User: The target is muconolactone Delta-isomerase from Actinomycetota, and the binder is a 75-residue minibinder.

Target sequence: MPEFLVHIEIVWPPGRDDEQEREEIFAAELLQGQRLAGAGHLRRLWRIPGRWANWSLYDVPDATVLHEALTSLPLHPWMDIQVHPLAEHPNDPRALGIDPPAPAKETS

Starting binder: SLSISELADLLIKALVLYLTRKYRKYVKKKAEEEGLTEEEVEMEVIEGAELFAAIFQKNRPEIEAFVKKLVEEAQ

In silico complex, binder last:
């Protein structure tokens, strides 16, 4: 199944200063993200330090399903989104069954 | 009619919202003492809401069990 690496930064518009509405939208955003994860679509999510931004890894059948997932997020109107489709690489170590030695266990 | 899972979703959303609003009041009081900007206050509140949502997701089986018991008692 195709993978997509997605960069998102939240750009909250000036003058949208309704705290209650923003809190409701953000609570819904967090819940929708959990639904996408439960469906197997949102596979990883990493915070970008110091910014309201993240990298995420999506595992979806195609770009149409990716579009539907991203537009289902309540914060979508305020997202600056970059999508990077990933193709399989014949030298991917996982595809070749190449496993590195387990790292040495670190003791205190 | 809503499933147990859908009712749990609504409960979790309500809990995240409630705790985020209480946390914002706390952060705003802290901001008065420490001189935090509005942007710093907002970022701290966002991170708190994310933590609340993560905590409830980690405890989702218990939340669903609670919702199921409430539905059964309401019948």
């Amino acid at each position: 199944m195709p993978e997509f690496l997605v960069h998102i930064e939240i750009v909250w518009p000036p003058g949208r200063d309704d705290e209650q509405e923003r809190e409701e939208i953000f609570a819904a955003e967090l819940l929708q993200g959990q639904r996408l994860a439960g469906a197997g679509h949102l596979r990883r999510l990493w915070r970008i330090p110091g910014r309201w931004a993240n990298w995420s890894l999506y595992d979806v059948p195609d770009a149409t399903v990716l579009h539907e997932a991203l537009t289902s997020l309540p914060l979508h109107p305020w997202m600056d989104i970059q999508v990077h489709p990933l193709a399989e690489h014949p030298n991917d170590p996982r595809a070749l069954g190449i496993d590195p030695p387990a790292p040495a266990k670190e003791t205190s | 009619s809503l499933s147990i899972s859908e009712l749990a979703d609504l409960l979790i959303k309500a809990l995240v919202l409630y705790l985020t609003r209480k946390y914002r009041k706390y952060v705003k009081k802290k901001a008065e003492e420490e001189g935090l900007t509005e942007e710093e206050v907002e970022m701290e509140v966002i991170e708190g809401a994310e933590l609340f949502a993560a905590i409830f997701q980690k405890n989702r089986p218990e939340i669903e069990a609670f919702v199921k018991k409430l539905v059964e008692e309401a019948q």

Where do they meet?

Expert: Mainly along a target helix bearing acidic Glu23 and Glu24 and hydrophobic Phe26, Leu30 and Leu31. The site extends to Arg47 on a strand and Glu19, Arg51 and Trp52 in loops. Binder helix 1 faces the acidic residues and Leu31, while helix 2 covers Phe26, Leu30 and Trp52. Every structure, gain, loss and neutral effect here is a computational estimate, not a measurement.

User: What does D9N/T20V do to the binder?

Expert: It is predicted to destabilize the complex severely. In helix 1, Asp9 contacts target Leu31 and forms a salt bridge with Arg35, while Thr20 only grazes target Glu23. The variant cannot be placed reliably. Losing the aspartate's charge may contribute, but neither mutation is isolated. The starting design remains the incumbent, the best so far.

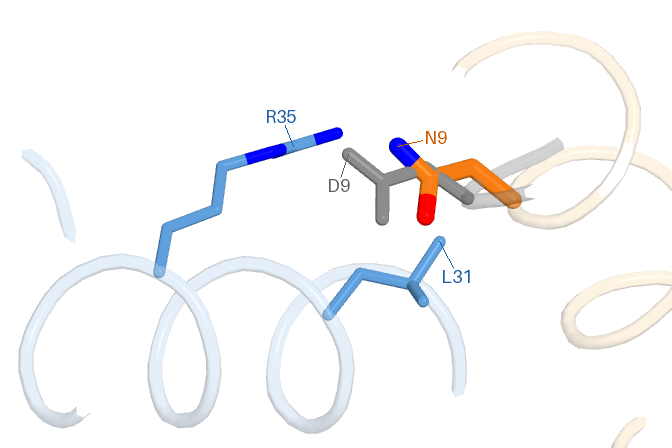
D9N is shown with target Leu31 and Arg35, with the old side chain gray, the new one orange and target residues blue. Only one of the repeated predictions is pictured each time, with dashes for its possible hydrogen bonds; the description keeps to bonds found in a majority of the models.

User: And L17I/M43H?

Expert: This scores below the incumbent and is dropped. Isoleucine at binder position 17 keeps target Glu24 but trades Glu23 for Ala27. In helix 2, Met43 lies against target Arg51 and Trp52, whereas histidine reaches only Trp52. Flexible methionine may fit that loop better, or branched isoleucine may suit the helix less.

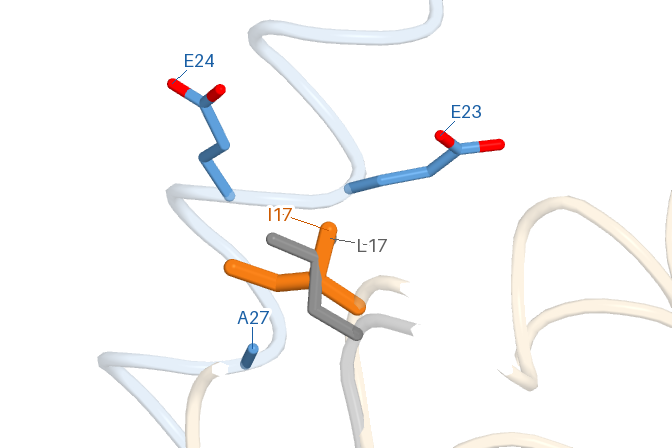
L17I appears beside target Glu23, Glu24 and Ala27.

User: How about K30R/V41I/A53F?

Expert: The modelled interface improves, and all three mutations are carried forward. Binder Ala53 touches target Leu30 and makes a backbone hydrogen bond to Gln34; phenylalanine instead spreads over Leu30, Leu31 and Gln34. Binder Gln57 gains a hydrogen bond to target Gln34, although binder Arg21 loses its salt bridge to Glu24. Binder positions 30 and 41 make no lasting contact either way, so the ring covering the leucines is the likeliest explanation.

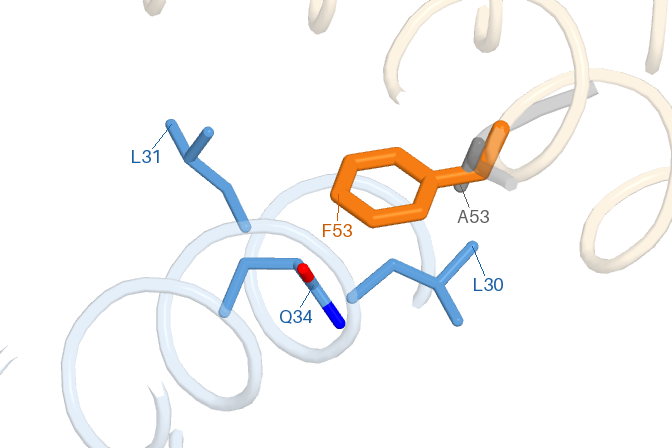
A53F is shown with target Leu30, Leu31 and Gln34.

User: What happens with K13E/E38P?

Expert: The pair is predicted to be beneficial, giving a new incumbent. Binder Lys13 contacts target Ala27, Ala28 and Leu31, and glutamate keeps Ala27 and Leu31. Binder position 38 stays out of the interface. The binder's Arg21 regains its salt bridge, while its Gln57 loses the hydrogen bond. These contacts do not clearly explain the gain.

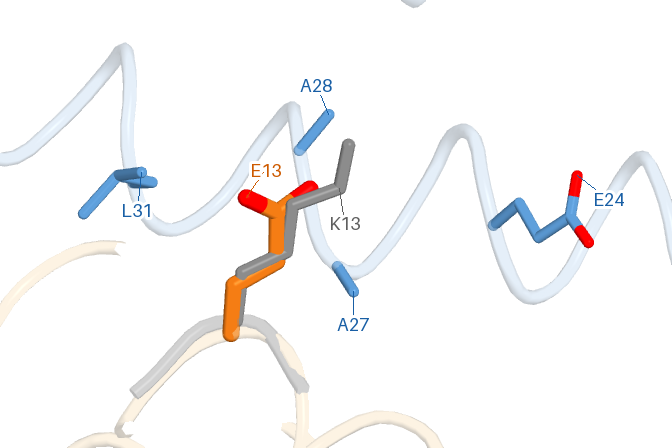
K13E appears with target Glu24, Ala27, Ala28 and Leu31.

User: What about M43A/I46R/Q57N?

Expert: It scores far below the incumbent. Along binder helix 2, Met43 rests on target Arg51 and Trp52, Ile46 on Phe26 and Trp52, and Gln57 on Gln34. The variant sits differently, with none of the replacements in steady contact. A charge facing the aromatic patch is a plausible cause, but so is shortening the other side chains.

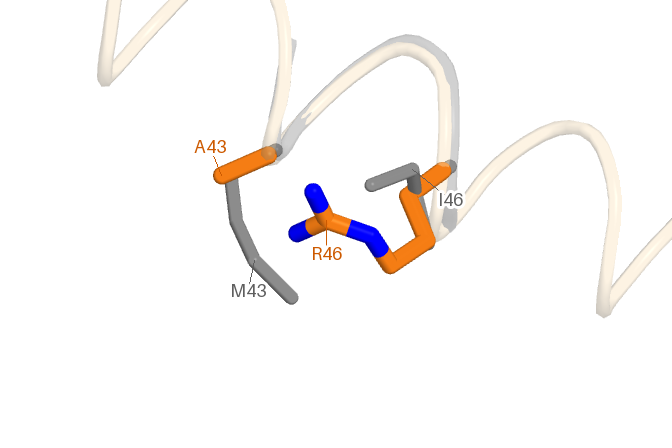
M43A/I46R is shown with the incumbent superimposed on the variant's pose.

User: And E42G/E47H?

Expert: A much weaker binder is expected, so the incumbent stays. Binder Glu42 pairs with target Arg22 and leans on Trp52, while binder Glu47 just brushes target Arg47. No dependable pose emerges for the variant. Removing acids near these arginines probably costs attraction, and glycine may also loosen helix 2.

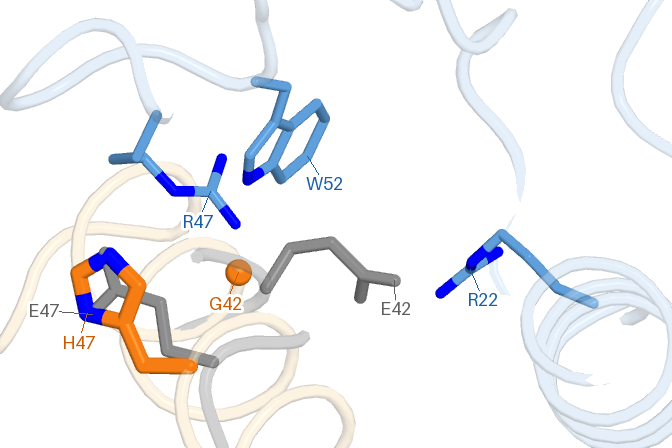
E42G/E47H is overlaid on the incumbent's pose, with target Arg22, Arg47 and Trp52.

User: How does T20R/E39W fare?

Expert: It is predicted to be strongly deleterious and is discarded. Binder Thr20 hardly meets target Glu23, and binder Glu39 has no regular partner, yet the variant's placement becomes uncertain. The old contacts do not explain this, though the larger side chains might crowd the interface's edge.

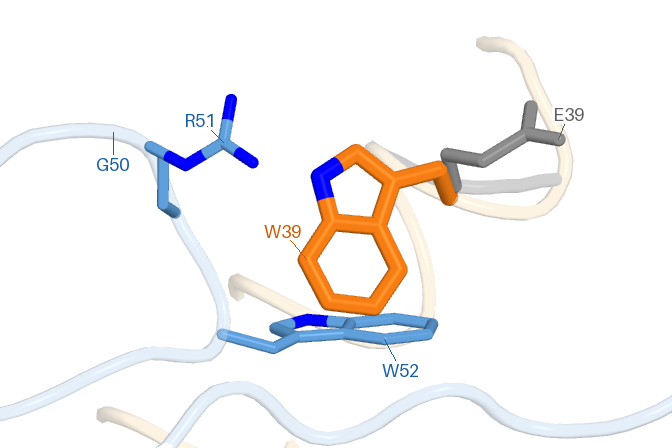
E39W is overlaid on the incumbent's pose, with target Gly50, Arg51 and Trp52.

User: What does I46R/E73L do?

Expert: The modelled interface deteriorates sharply. The binder shifts, and its residue 46 gives up target Phe26 and Trp52 without finding another partner. Binder position 73 is outside the interface before and after, which points to arginine being poorly suited to the aromatic patch.

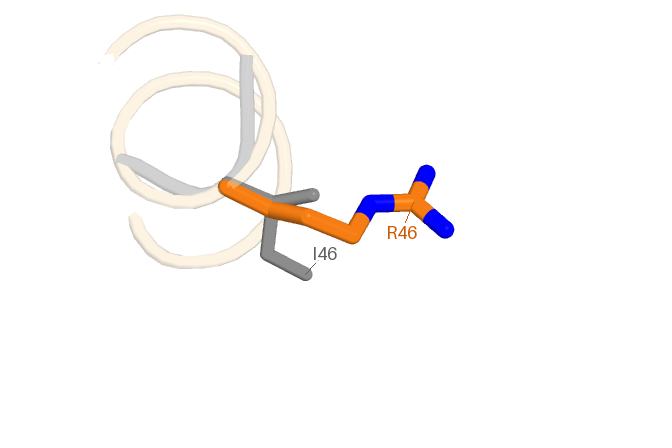
I46R is shown with the incumbent superimposed on the variant's pose.

User: And I46R/F53Y?

Expert: This also scores far below the incumbent. In an altered pose, binder residue 46 leaves target Phe26 and Trp52, and residue 53 leaves target Leu30, Leu31 and Gln34. Since arginine accompanies similar losses in other variants, this says little about tyrosine's added hydroxyl.

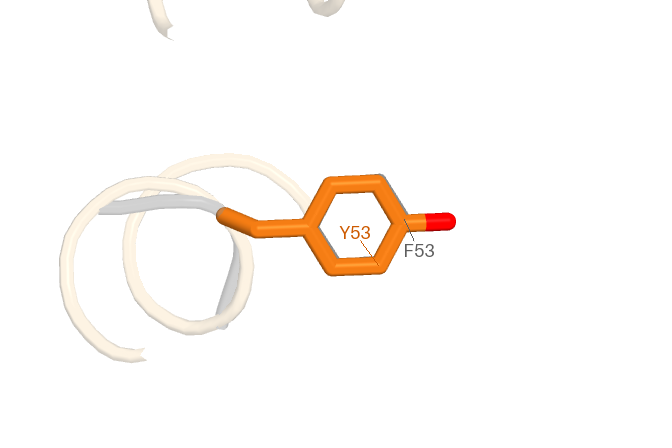
F53Y is shown with the incumbent laid over the variant's pose.

User: What about E13K/M43R?

Expert: It is predicted to destabilize the complex greatly and is not kept. The binder repositions, losing the contacts of Glu13 with target Ala27 and Leu31, and of Met43 with target Arg51 and Trp52. Earlier designs accommodate Lys13, so the likelier problem is binder Arg43 bringing positive charge toward target Arg51.

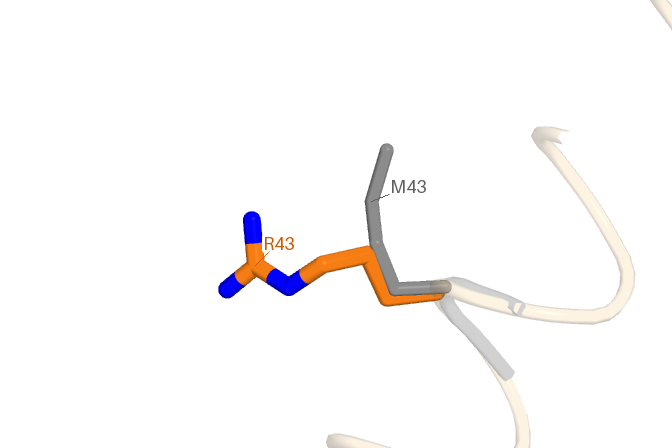
M43R is shown with the incumbent superimposed on the variant's pose.

User: How does L17A/I46Y fare?

Expert: It is predicted to stabilize the complex and becomes the incumbent. Binder Tyr46 retains isoleucine's contacts with target Phe26 and Trp52 and adds Glu29, Leu30 and Leu75. Binder Ala17 keeps target Glu24 but releases Glu23, which binder Thr20 now contacts. Binder Val16 also meets target Ala27, and binder Glu42 reaches target Trp12. The large, uncharged ring probably fills the patch better, although alanine may contribute by letting helix 1 settle.

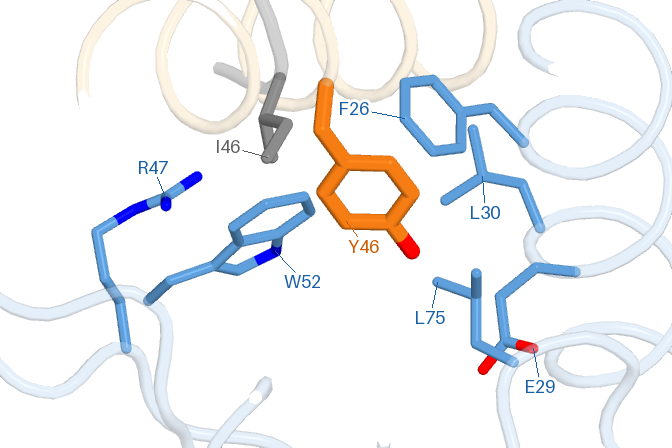
I46Y appears among target Phe26, Glu29, Leu30, Arg47, Trp52 and Leu75.

User: And E13P/Y46M?

Expert: This is expected to be a far weaker binder. Binder Pro13 still touches target Ala27 and Leu31, but proline can disrupt a helix. Binder Met46 keeps target Phe26 and Trp52 and picks up Arg22, yet loses Glu29, Leu30 and Leu75. Either mutation could be responsible, and neither is retained.

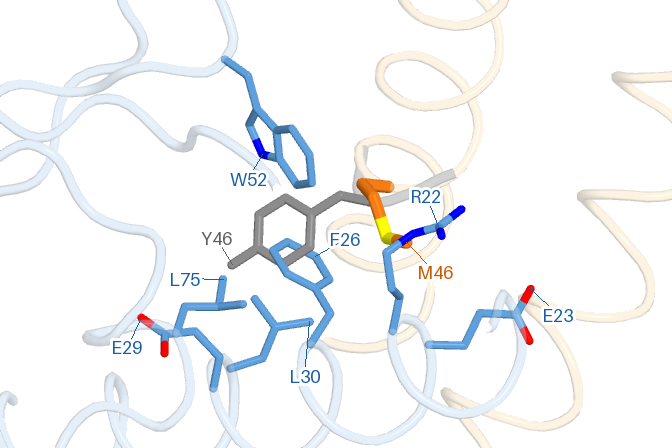
Y46M is shown with target Arg22, Glu23, Phe26, Glu29, Leu30, Trp52 and Leu75.

User: What happens with A17K/Y46R?

Expert: The modelled interface deteriorates badly. The binder adopts another pose, in which Lys17 lacks alanine's contact with target Glu24 and Arg46 keeps none of tyrosine's partners. This again suggests that the patch around target Phe26 disfavors a charged side chain, though lysine's share is unknown.

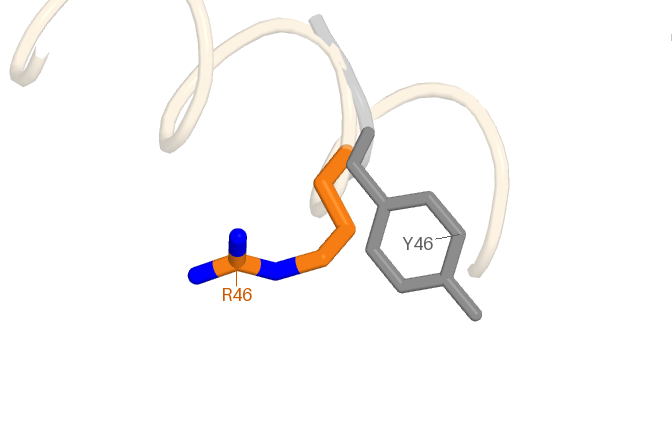
Y46R is shown with the incumbent laid over the variant's pose.

User: How about E13L/A17M?

Expert: It is predicted to be roughly neutral, so the incumbent stands. Binder residue 13 still contacts target Ala27 and Leu31, and residue 17 still contacts target Glu24. The added hydrophobic bulk finds no new partners, suggesting some latitude at these positions.

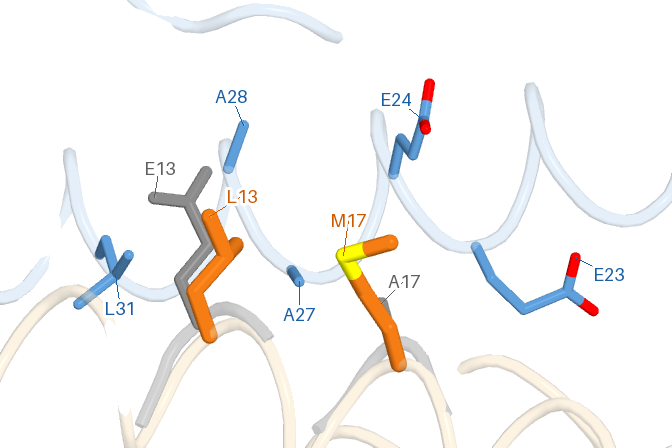
E13L/A17M appears with target Glu23, Glu24, Ala27, Ala28 and Leu31.

User: What does K28E/Y46K do?

Expert: It scores far below the incumbent. The pose changes, removing the salt bridge from binder Lys28 to target Glu19 along with all the packing of binder Tyr46. Glutamate may repel Glu19, and burying lysine's charge against aromatic rings is probably costly, but the effects cannot be separated.

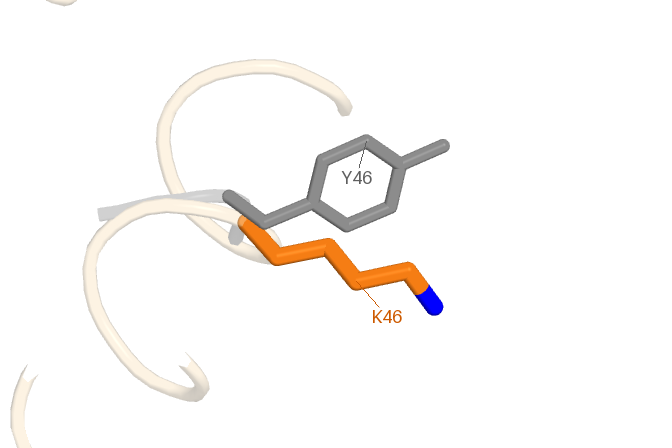
Y46K is shown with the incumbent superimposed on the variant's pose.

User: And D9I/R24Q?

Expert: The pair is predicted to be highly deleterious and is set aside. Binder Asp9 rests on target Leu31, while binder Arg24 forms salt bridges with target Glu19 and Glu23 despite the target's nearby Arg22. The variant has no trustworthy placement. Neutral glutamine cannot replace those bridges, though losing Asp9 may matter too.

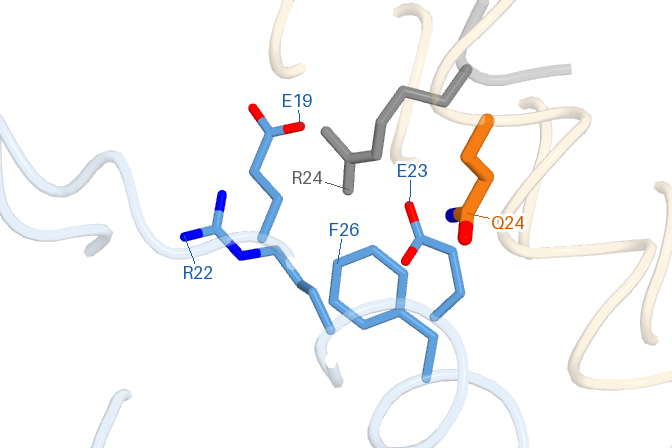
R24Q is overlaid on the incumbent's pose, with target Glu19, Arg22, Glu23 and Phe26.

User: Which design comes out best overall?

Expert: The one carrying K13E/L17A/K30R/E38P/V41I/I46Y/A53F. It scores far above the start, and its interface is predicted with confidence.

Final binder: SLSISELADLLIEALVAYLTRKYRKYVKKRAEEEGLTPEEIEMEVYEGAELFFAIFQKNRPEIEAFVKKLVEEAQ

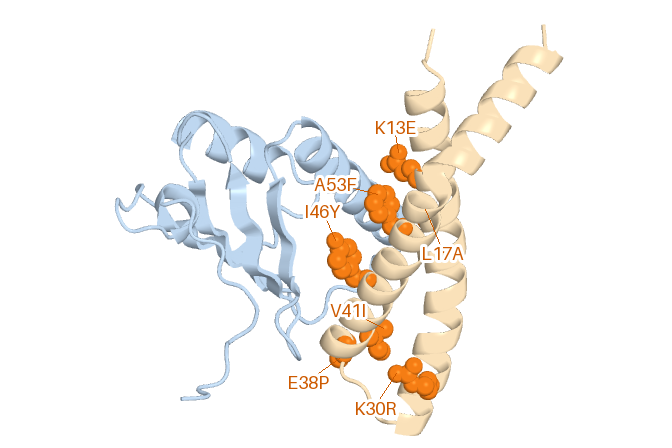
The whole final complex is shown with the target pale blue, the binder pale orange and side chains that differ from the start as orange spheres.

User: What does this target want from a binder?

Expert: The predictions favor large, uncharged aromatic side chains on helix 2: Tyr46 against target Phe26, Leu30, Trp52 and Leu75, and Phe53 over target Leu30 and Leu31. Beside them, flexible Met43 covers target Arg51 and Trp52. Because the mutations come in groups, these individual roles are inferences.

Around that center, they favor complementary charges. Binder Arg21, Arg24 and Lys28 face target Glu19, Glu23 and Glu24, while binder Glu42, Glu47 and Glu50 face target Arg22 and Arg47. Binder Asp9 also seems worth keeping. There is more freedom at binder position 13, with glutamate or leucine, and 17, with alanine or methionine.

On the binder, the predictions argue most consistently against positive charge at position 46. More tentatively, they discourage arginine at 43, proline at 13, glycine at 42, added bulk at 20 and 39 together, and removing the charges that form the surrounding salt bridges.